The starting design is a 63-residue minibinder that sets two helices against a gene transfer agent family protein from Rhizobiaceae. The structures and effects reported here come from a computational model and remain predictions, untested by experiment.

Target sequence: MTDRQPVKQFFGDAEYEFHLPPELVIELERKVGAGIGSIYRRFLSSDFGLNDLLEVLRLGLIGASMEPKEASTLVKTYAGRLSVASLFMAAMPVLDALMTDAPVQPIANPAEEVPADDQE

Starting design: SETPEEQTERLWRMNLRIFGYDPDKIETVEDVDNPIARELLEAGVEMQKQRLKWLKEKEAKQQ

Predicted complex (target, then binder):
Amino acid sequence: MTDRQPVKQFFGDAEYEFHLPPELVIELERKVGAGIGSIYRRFLSSDFGLNDLLEVLRLGLIGASMEPKEASTLVKTYAGRLSVASLFMAAMPVLDALMTDAPVQPIANPAEEVPADDQE
Amino acid sequence: SETPEEQTERLWRMNLRIFGYDPDKIETVEDVDNPIARELLEAGVEMQKQRLKWLKEKEAKQQ
Repeated sequence: MTDRQPVKQFFGDAEYEFHLPPELVIELERKVGAGIGSIYRRFLSSDFGLNDLLEVLRLGLIGASMEPKEASTLVKTYAGRLSVASLFMAAMPVLDALMTDAPVQPIANPAEEVPADDQE
Repeated sequence: SETPEEQTERLWRMNLRIFGYDPDKIETVEDVDNPIARELLEAGVEMQKQRLKWLKEKEAKQQ
């Protein structure tokens, strides 16, 4: 069994740990209104919104055991101080850890979203 | 274990791959031809410089 370690990323004034376990990935998807693959594609095409970046950072901090109010305060503090480019580059390793370096496990085919085109 | 400098190199290569560049063909941000990607990668390089400075200062305090 392979555990994913938190991503250590310099953000604002210090290094913080970020971790997106599955339940927080699902929460991220709900907050953004898109699946994780689509969110990743938005990063690659510069089609991301500021909220996408901030939610990746906030939820990542929470997933690495930061108190939710503290995480929100930290992200809000630097959302007004860092360039969007800096916010993006802080969020990118967190998201990339899900997409490219995540340990492959023989997860069942969980009841992930199926297209809602059930006709008949 | 990985040194901070080795981690910086790994993140640099990871960031290049995310933007669709071959890390073996790109040495510095000036080699990045897409101006949007170059600007984002420059921000990442600056962040890593700040991280390394912060780590060295933190290590010196704990010694």

On the binder's first helix, Met14 meets target Asp96, Asn15 meets target Met89, Ile18 rests against target Leu44, Met92 and Asp96, and Phe19 lies on target Phe88. On the second, Leu40, Ala43 and Met47 cover a helical stretch of the target from Ala85 to Ala90. Farther along, Gln50, Arg51 and Trp54 gather around Phe10 on a target strand, and Arg51 forms a salt bridge with target Glu15. Each mutant is compared with its parent, the best design up to that point.

Tyrosine in place of Trp54, on the second helix, is computed to be neutral. The smaller ring meets the same target residues, Phe10, Ala14 and Glu15, suggesting that either aromatic side chain can cover them in this background. The starting design remains the parent.

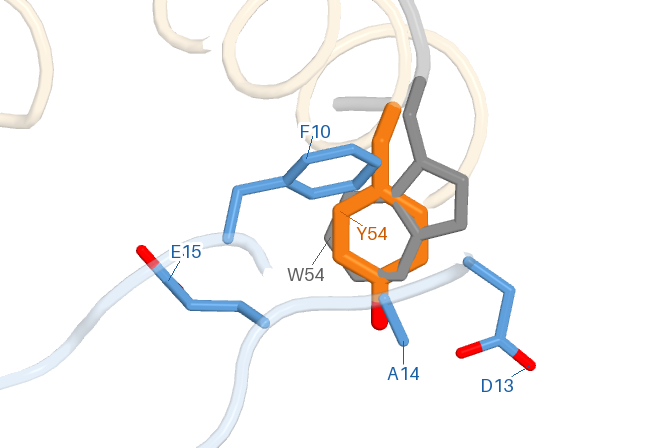
Tyrosine in place of Trp54 beside target Phe10, Asp13, Ala14 and Glu15, with the old side chain gray, the new one orange and target residues blue. The close-ups each come from a single predicted structure, whose polar contacts are dashed; a bond that most other predictions lack is treated as absent in the text.

Phenylalanine in place of Leu40, on the same helix, is computed to be favorable. The binder shifts, and the ring keeps leucine's contacts with target Ala85 and Phe88 while adding Phe48 and Met89. A broader nonpolar side chain probably fills this hydrophobic patch more completely. This mutant becomes the parent.

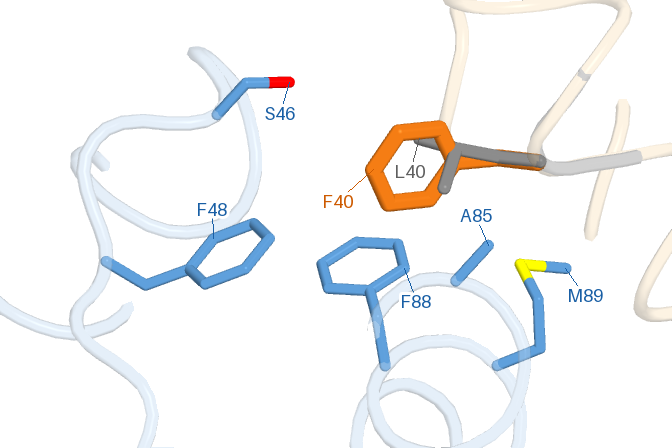
Phenylalanine in place of Leu40 near target Phe48, Ala85, Phe88 and Met89, with the old binder laid onto the new pose.

On the first helix, phenylalanine in place of Met14 is computed to be strongly favorable. Methionine in the parent rests on target Pro93, whereas the ring spans Met92, Pro93 and Asp96, and binder Ile18 gains contact with target Phe88. A flat, rigid surface appears to suit this part of the target helix. Phe14 is carried forward.

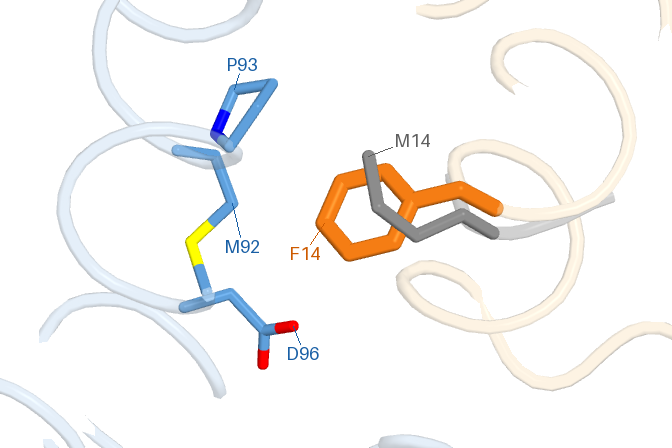
Phenylalanine in place of Met14, with target Met92, Pro93 and Asp96.

Serine in place of Phe14 is computed to be strongly unfavorable. The short polar side chain leaves target Met92 and Pro93 and only grazes Asp96, while binder Ile18 loses target Phe88. The likely cost is the nonpolar surface that the ring buried, and the parent keeps Phe14.

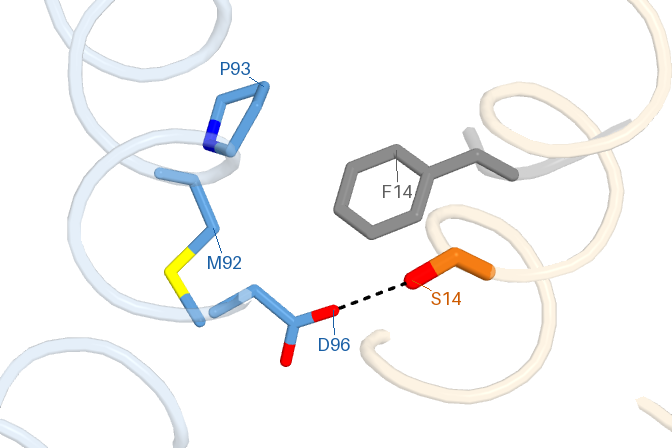
Serine in place of Phe14, with target Met92, Pro93 and Asp96.

For aspartate in place of Leu41, on the second helix, the computed effect is strongly unfavorable. The mutant cannot be placed reliably on the target. Leucine only brushes target Met89, so that contact hardly explains the result; a charge beside the hydrophobic interface, or weaker packing within the binder, may be responsible. Leu41 stays.

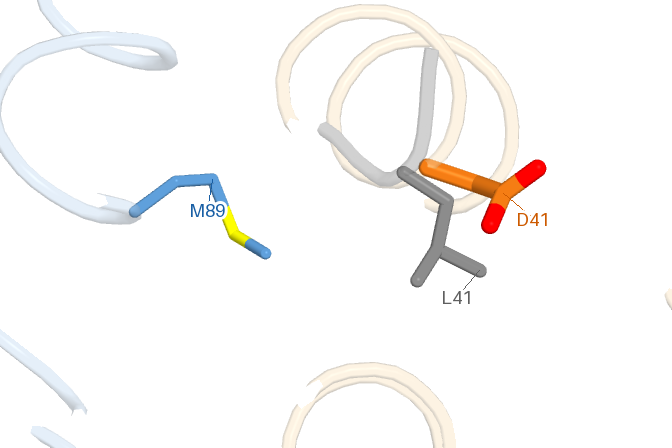
Aspartate in place of Leu41, with target Met89.

Leucine in place of Asn15, on the first helix, is computed to be strongly unfavorable. The binder moves, and position 15 exchanges target Met89 for Phe88. Binder Gln7 gains a hydrogen bond to the backbone of target Lys8, Arg10 a salt bridge with target Asp96, and Leu11 a contact with target Met89. However, Phe14 loses target Pro93, and Ile18 loses target Phe88 and Met92. Leucine may cover too little of the target helix to make up for these losses, and it is not retained.

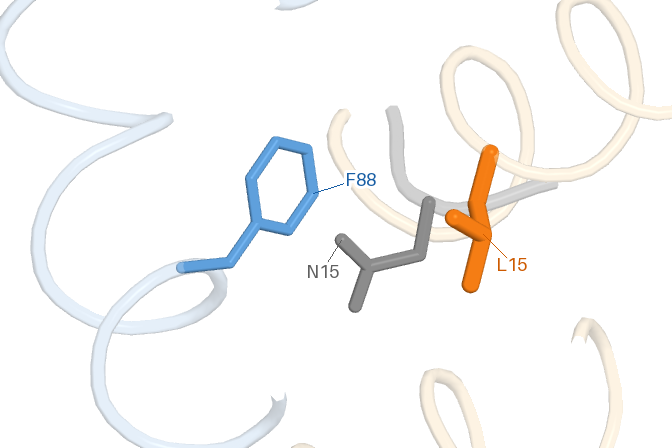
Leucine in place of Asn15 near target Phe88, with the old binder laid onto the new pose.

A turn farther along, leucine in place of Phe19 is computed to be highly unfavorable. The parent's ring lies against target Phe88 and Met89, but leucine makes only glancing contact with Phe88, and binder Met47 loses target Ser86. Leucine seems to lack the reach and flat face needed here, so the parent is unchanged.

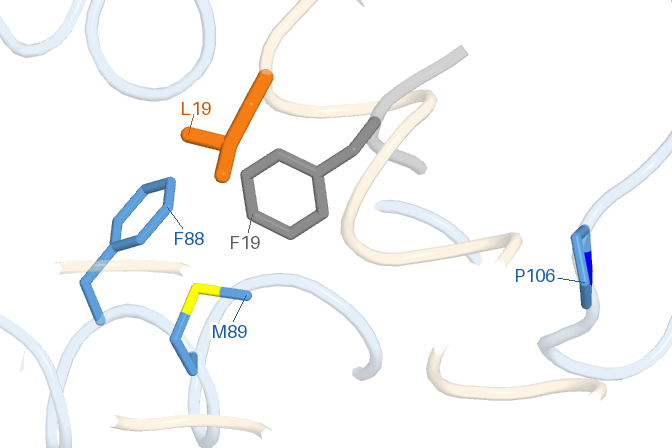
Leucine in place of Phe19, with target Phe88, Met89 and Pro106.

Leucine in place of Ala43, on the second helix, is computed to be strongly unfavorable. Alanine sits directly against target Ala85, and with leucine the model finds no dependable binding arrangement. The helices probably approach too closely here to admit a bulky side chain. Ala43 is kept.

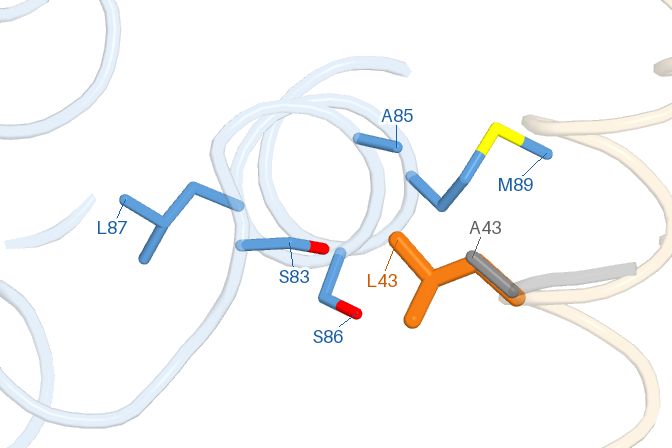
Leucine in place of Ala43 near target Ser83, Ala85, Ser86, Leu87 and Met89, with the mutant laid onto the parent's pose.

With isoleucine in place of Phe19, the computed outcome is strongly unfavorable. Isoleucine keeps target Met89 but loses Phe88, and the binder shifts. Binder Arg10 gains a hydrogen bond to the backbone of target Gln105, while Phe14 reaches target Pro106 and Ala43 reaches target Ser86. In exchange, Phe14, Ile18 and Met47 lose target Met92, Phe88 and Ser86, respectively. The new contacts apparently cannot replace this central packing, and Phe19 remains.

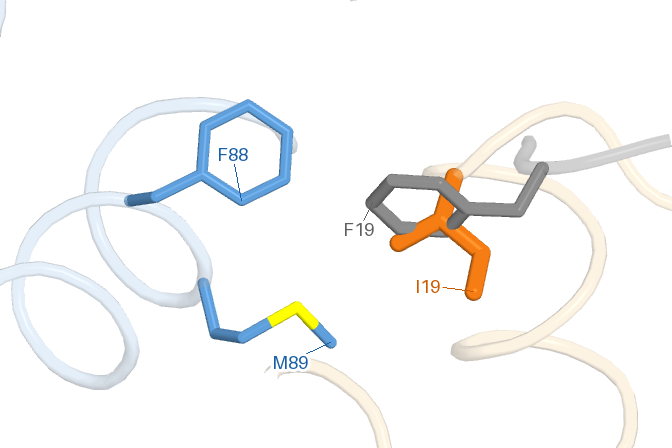
Isoleucine in place of Phe19 near target Phe88 and Met89, with the old binder laid onto the new pose.

Isoleucine in place of Met47, on the second helix, is computed to be unfavorable. In a shifted pose, it holds target Ser86 and Met89 but trades Ala90 for Phe10. The flexible, unbranched methionine may follow this surface better than a side chain branched near the backbone, and the parent retains it.

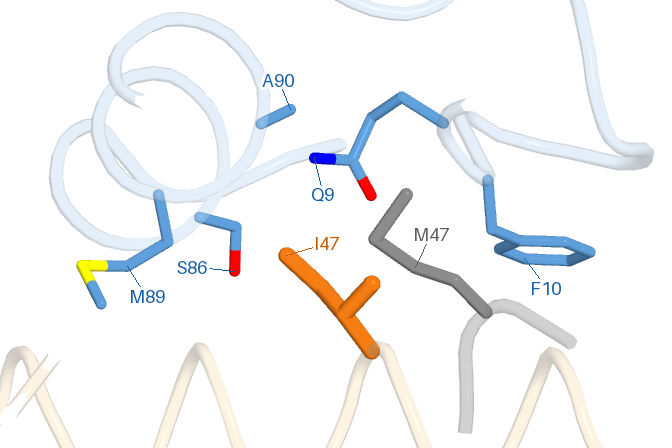
Isoleucine in place of Met47, with target Gln9, Phe10, Ser86, Met89 and Ala90.

Back on the first helix, isoleucine in place of Phe14 is computed to be strongly unfavorable. As with serine, target Met92 and Pro93 are lost, Asp96 is scarcely reached, and binder Ile18 parts from target Phe88. Together with the methionine result, this suggests that ring size and shape matter beyond hydrophobicity. Phe14 stays.

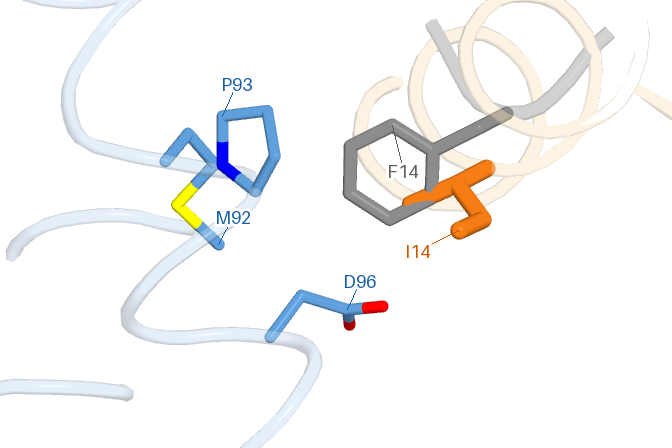
Isoleucine in place of Phe14, with target Met92, Pro93 and Asp96.

Valine in place of Arg51, on the second helix, is computed to be highly unfavorable. Arginine lies against target Phe10 and pairs with target Glu15, whereas the mutant has no well-defined placement. Valine removes both length and positive charge, and either loss could matter. The parent keeps Arg51.

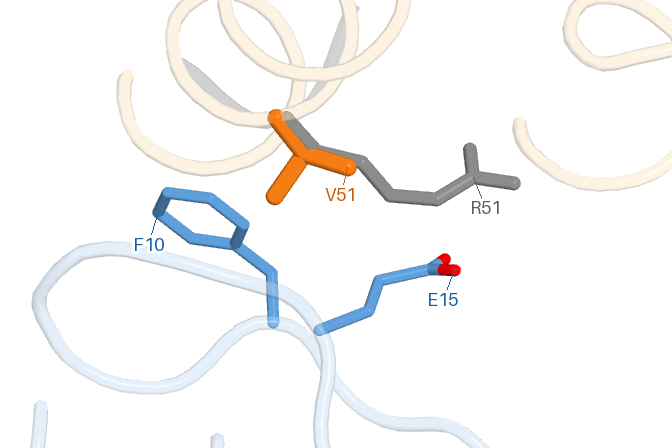
Valine in place of Arg51 near target Phe10 and Glu15, with the mutant laid onto the parent's pose.

Isoleucine in place of Leu11, on the first helix, is computed to make little difference. Leucine only skims target Gln9 and Pro93, and isoleucine makes no lasting contact, so there is probably little to lose in this pose. Leu11 is retained.

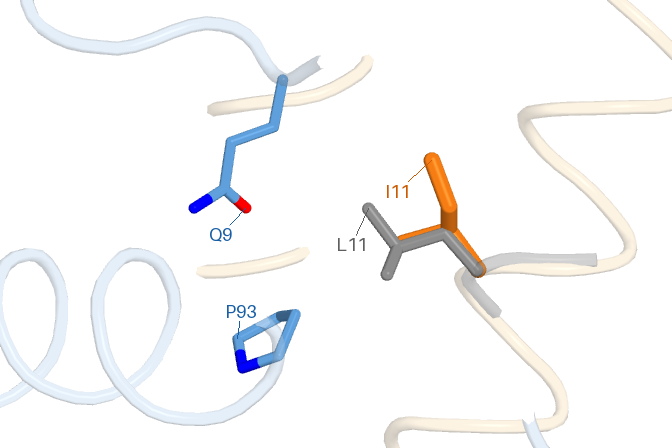
Isoleucine in place of Leu11, with target Gln9 and Pro93.

Valine in place of Phe19 is computed to be strongly unfavorable. It maintains no contact with the target, giving up both Phe88 and Met89. Leucine, isoleucine and valine all fall well short here, which points to a need for the larger aromatic side chain. The parent is unchanged.

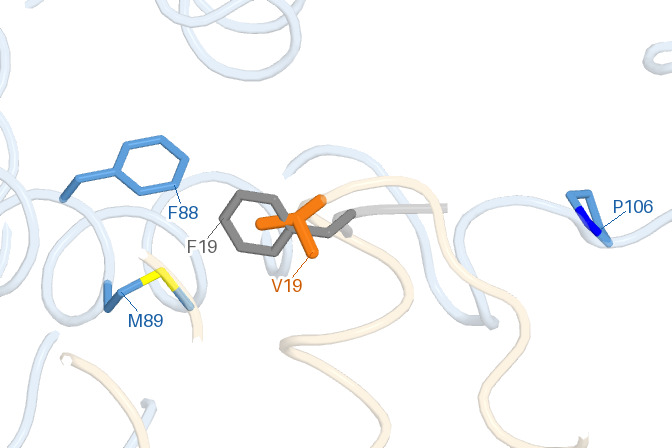
Valine in place of Phe19, with target Phe88, Met89 and Pro106.

Phenylalanine in place of Asn15 is computed to be strongly favorable. Where asparagine meets only target Met89, the ring nestles among Phe88, Met89, Met92 and Pro93. Binder Gln7 also reaches target Pro106, and Arg10 lies against target Val104 and hydrogen-bonds to its backbone. As with leucine, binder Phe14 loses target Pro93 and Ile18 loses target Phe88 and Met92, but the ring itself now covers that surface, which plausibly explains the different outcome. This mutant becomes the parent.

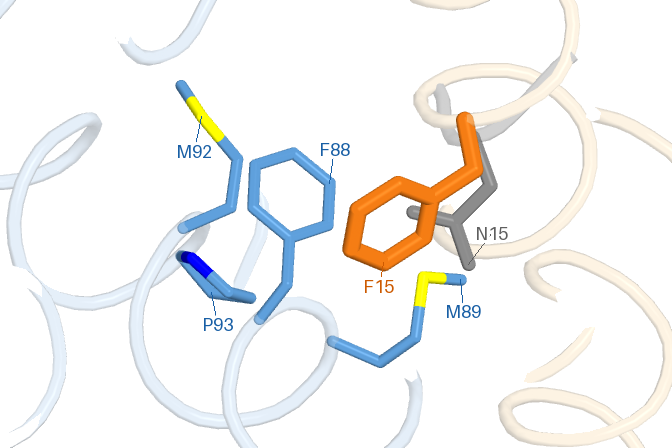
Phenylalanine in place of Asn15 near target Phe88, Met89, Met92 and Pro93, with the old binder laid onto the new pose.

For histidine in place of Phe15, the computed effect is strongly unfavorable. Histidine touches target Met89 and hydrogen-bonds to its backbone, but loses Phe88, Met92 and Pro93. The binder shifts, and its Gln7 and Arg10 release the target loop at Pro106 and Val104. The site appears to need a ring that is both large and nonpolar, and Phe15 is kept.

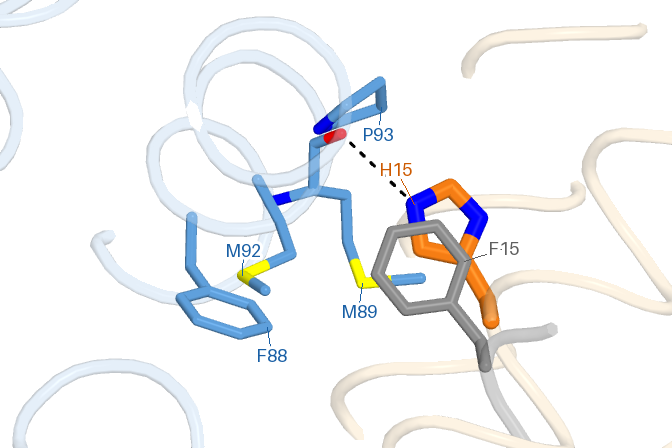
Histidine in place of Phe15, with target Phe88, Met89, Met92 and Pro93.

Aspartate in place of Asn34, in a binder loop, is computed to be unfavorable. Neither residue makes sustained contact with the target, yet binder Gln7 and Arg10 lose their hold on target Pro106 and Val104. The contacts do not show how the added charge produces this distant effect. Asn34 remains.

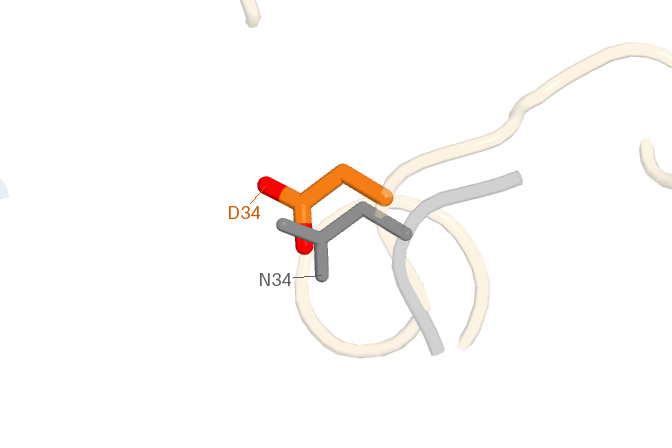
Aspartate in place of Asn34, with no target residue close enough to be drawn.

In the current parent, tyrosine in place of Trp54 is computed to be strongly unfavorable. Tyrosine still meets target Phe10, Ala14 and Glu15. On the other helix, binder Phe14 regains target Pro93, but Gln7 and Leu11 lose target Pro106 and Gln105. Local contacts do not explain the penalty, though tryptophan may help steady the pose that reaches this loop. A mutation that is neutral in the starting design thus becomes costly in another background, and Trp54 is kept.

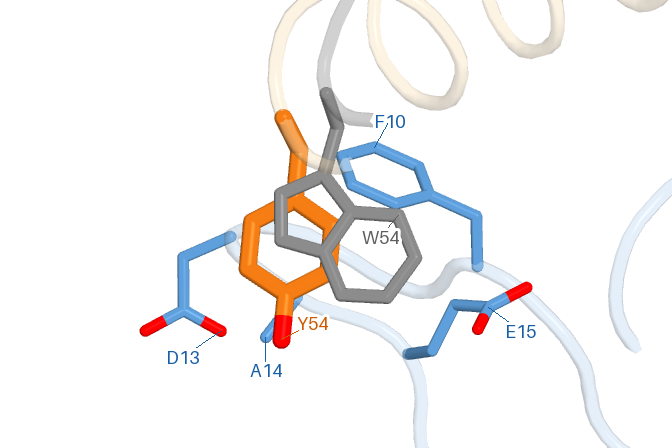
Tyrosine in place of Trp54, with target Phe10, Asp13, Ala14 and Glu15.

The best design overall carries phenylalanine in place of Met14, Asn15 and Leu40. It is computed to be far more favorable than the starting design, and its interface is predicted with confidence.

Final design: SETPEEQTERLWRFFLRIFGYDPDKIETVEDVDNPIAREFLEAGVEMQKQRLKWLKEKEAKQQ

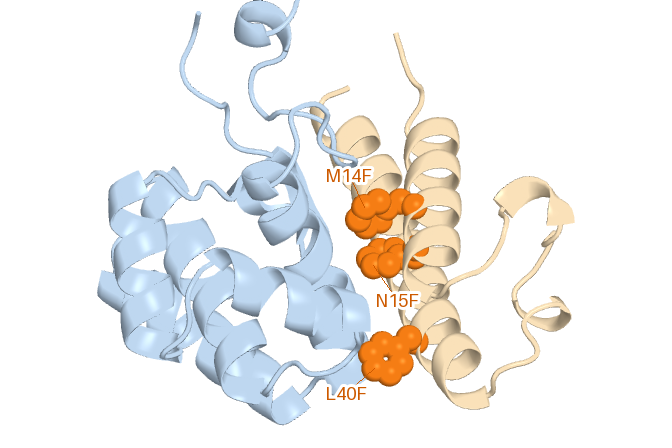
The final complex, with the target pale blue, the binder pale orange and the side chains that differ from the start as orange spheres.

Against this target, the predictions favor aromatic coverage of the hydrophobic surface formed by its Phe48, Phe88, Met89, Met92 and Pro93, supplied by phenylalanines at binder positions 14, 15, 19 and 40. On the second helix, they favor a small residue at 43 opposite target Ala85, flexible methionine at 47, arginine at 51 to meet target Phe10 and Glu15, and tryptophan at 54. Binder Gln7, Arg10 and Leu11 extend the interface to the target loop from Val104 to Pro106. The predictions disfavor smaller aliphatic or polar residues at 14, 15 and 19, bulk at 43, short branched side chains at 47 and 51, and aspartate at 34 or 41.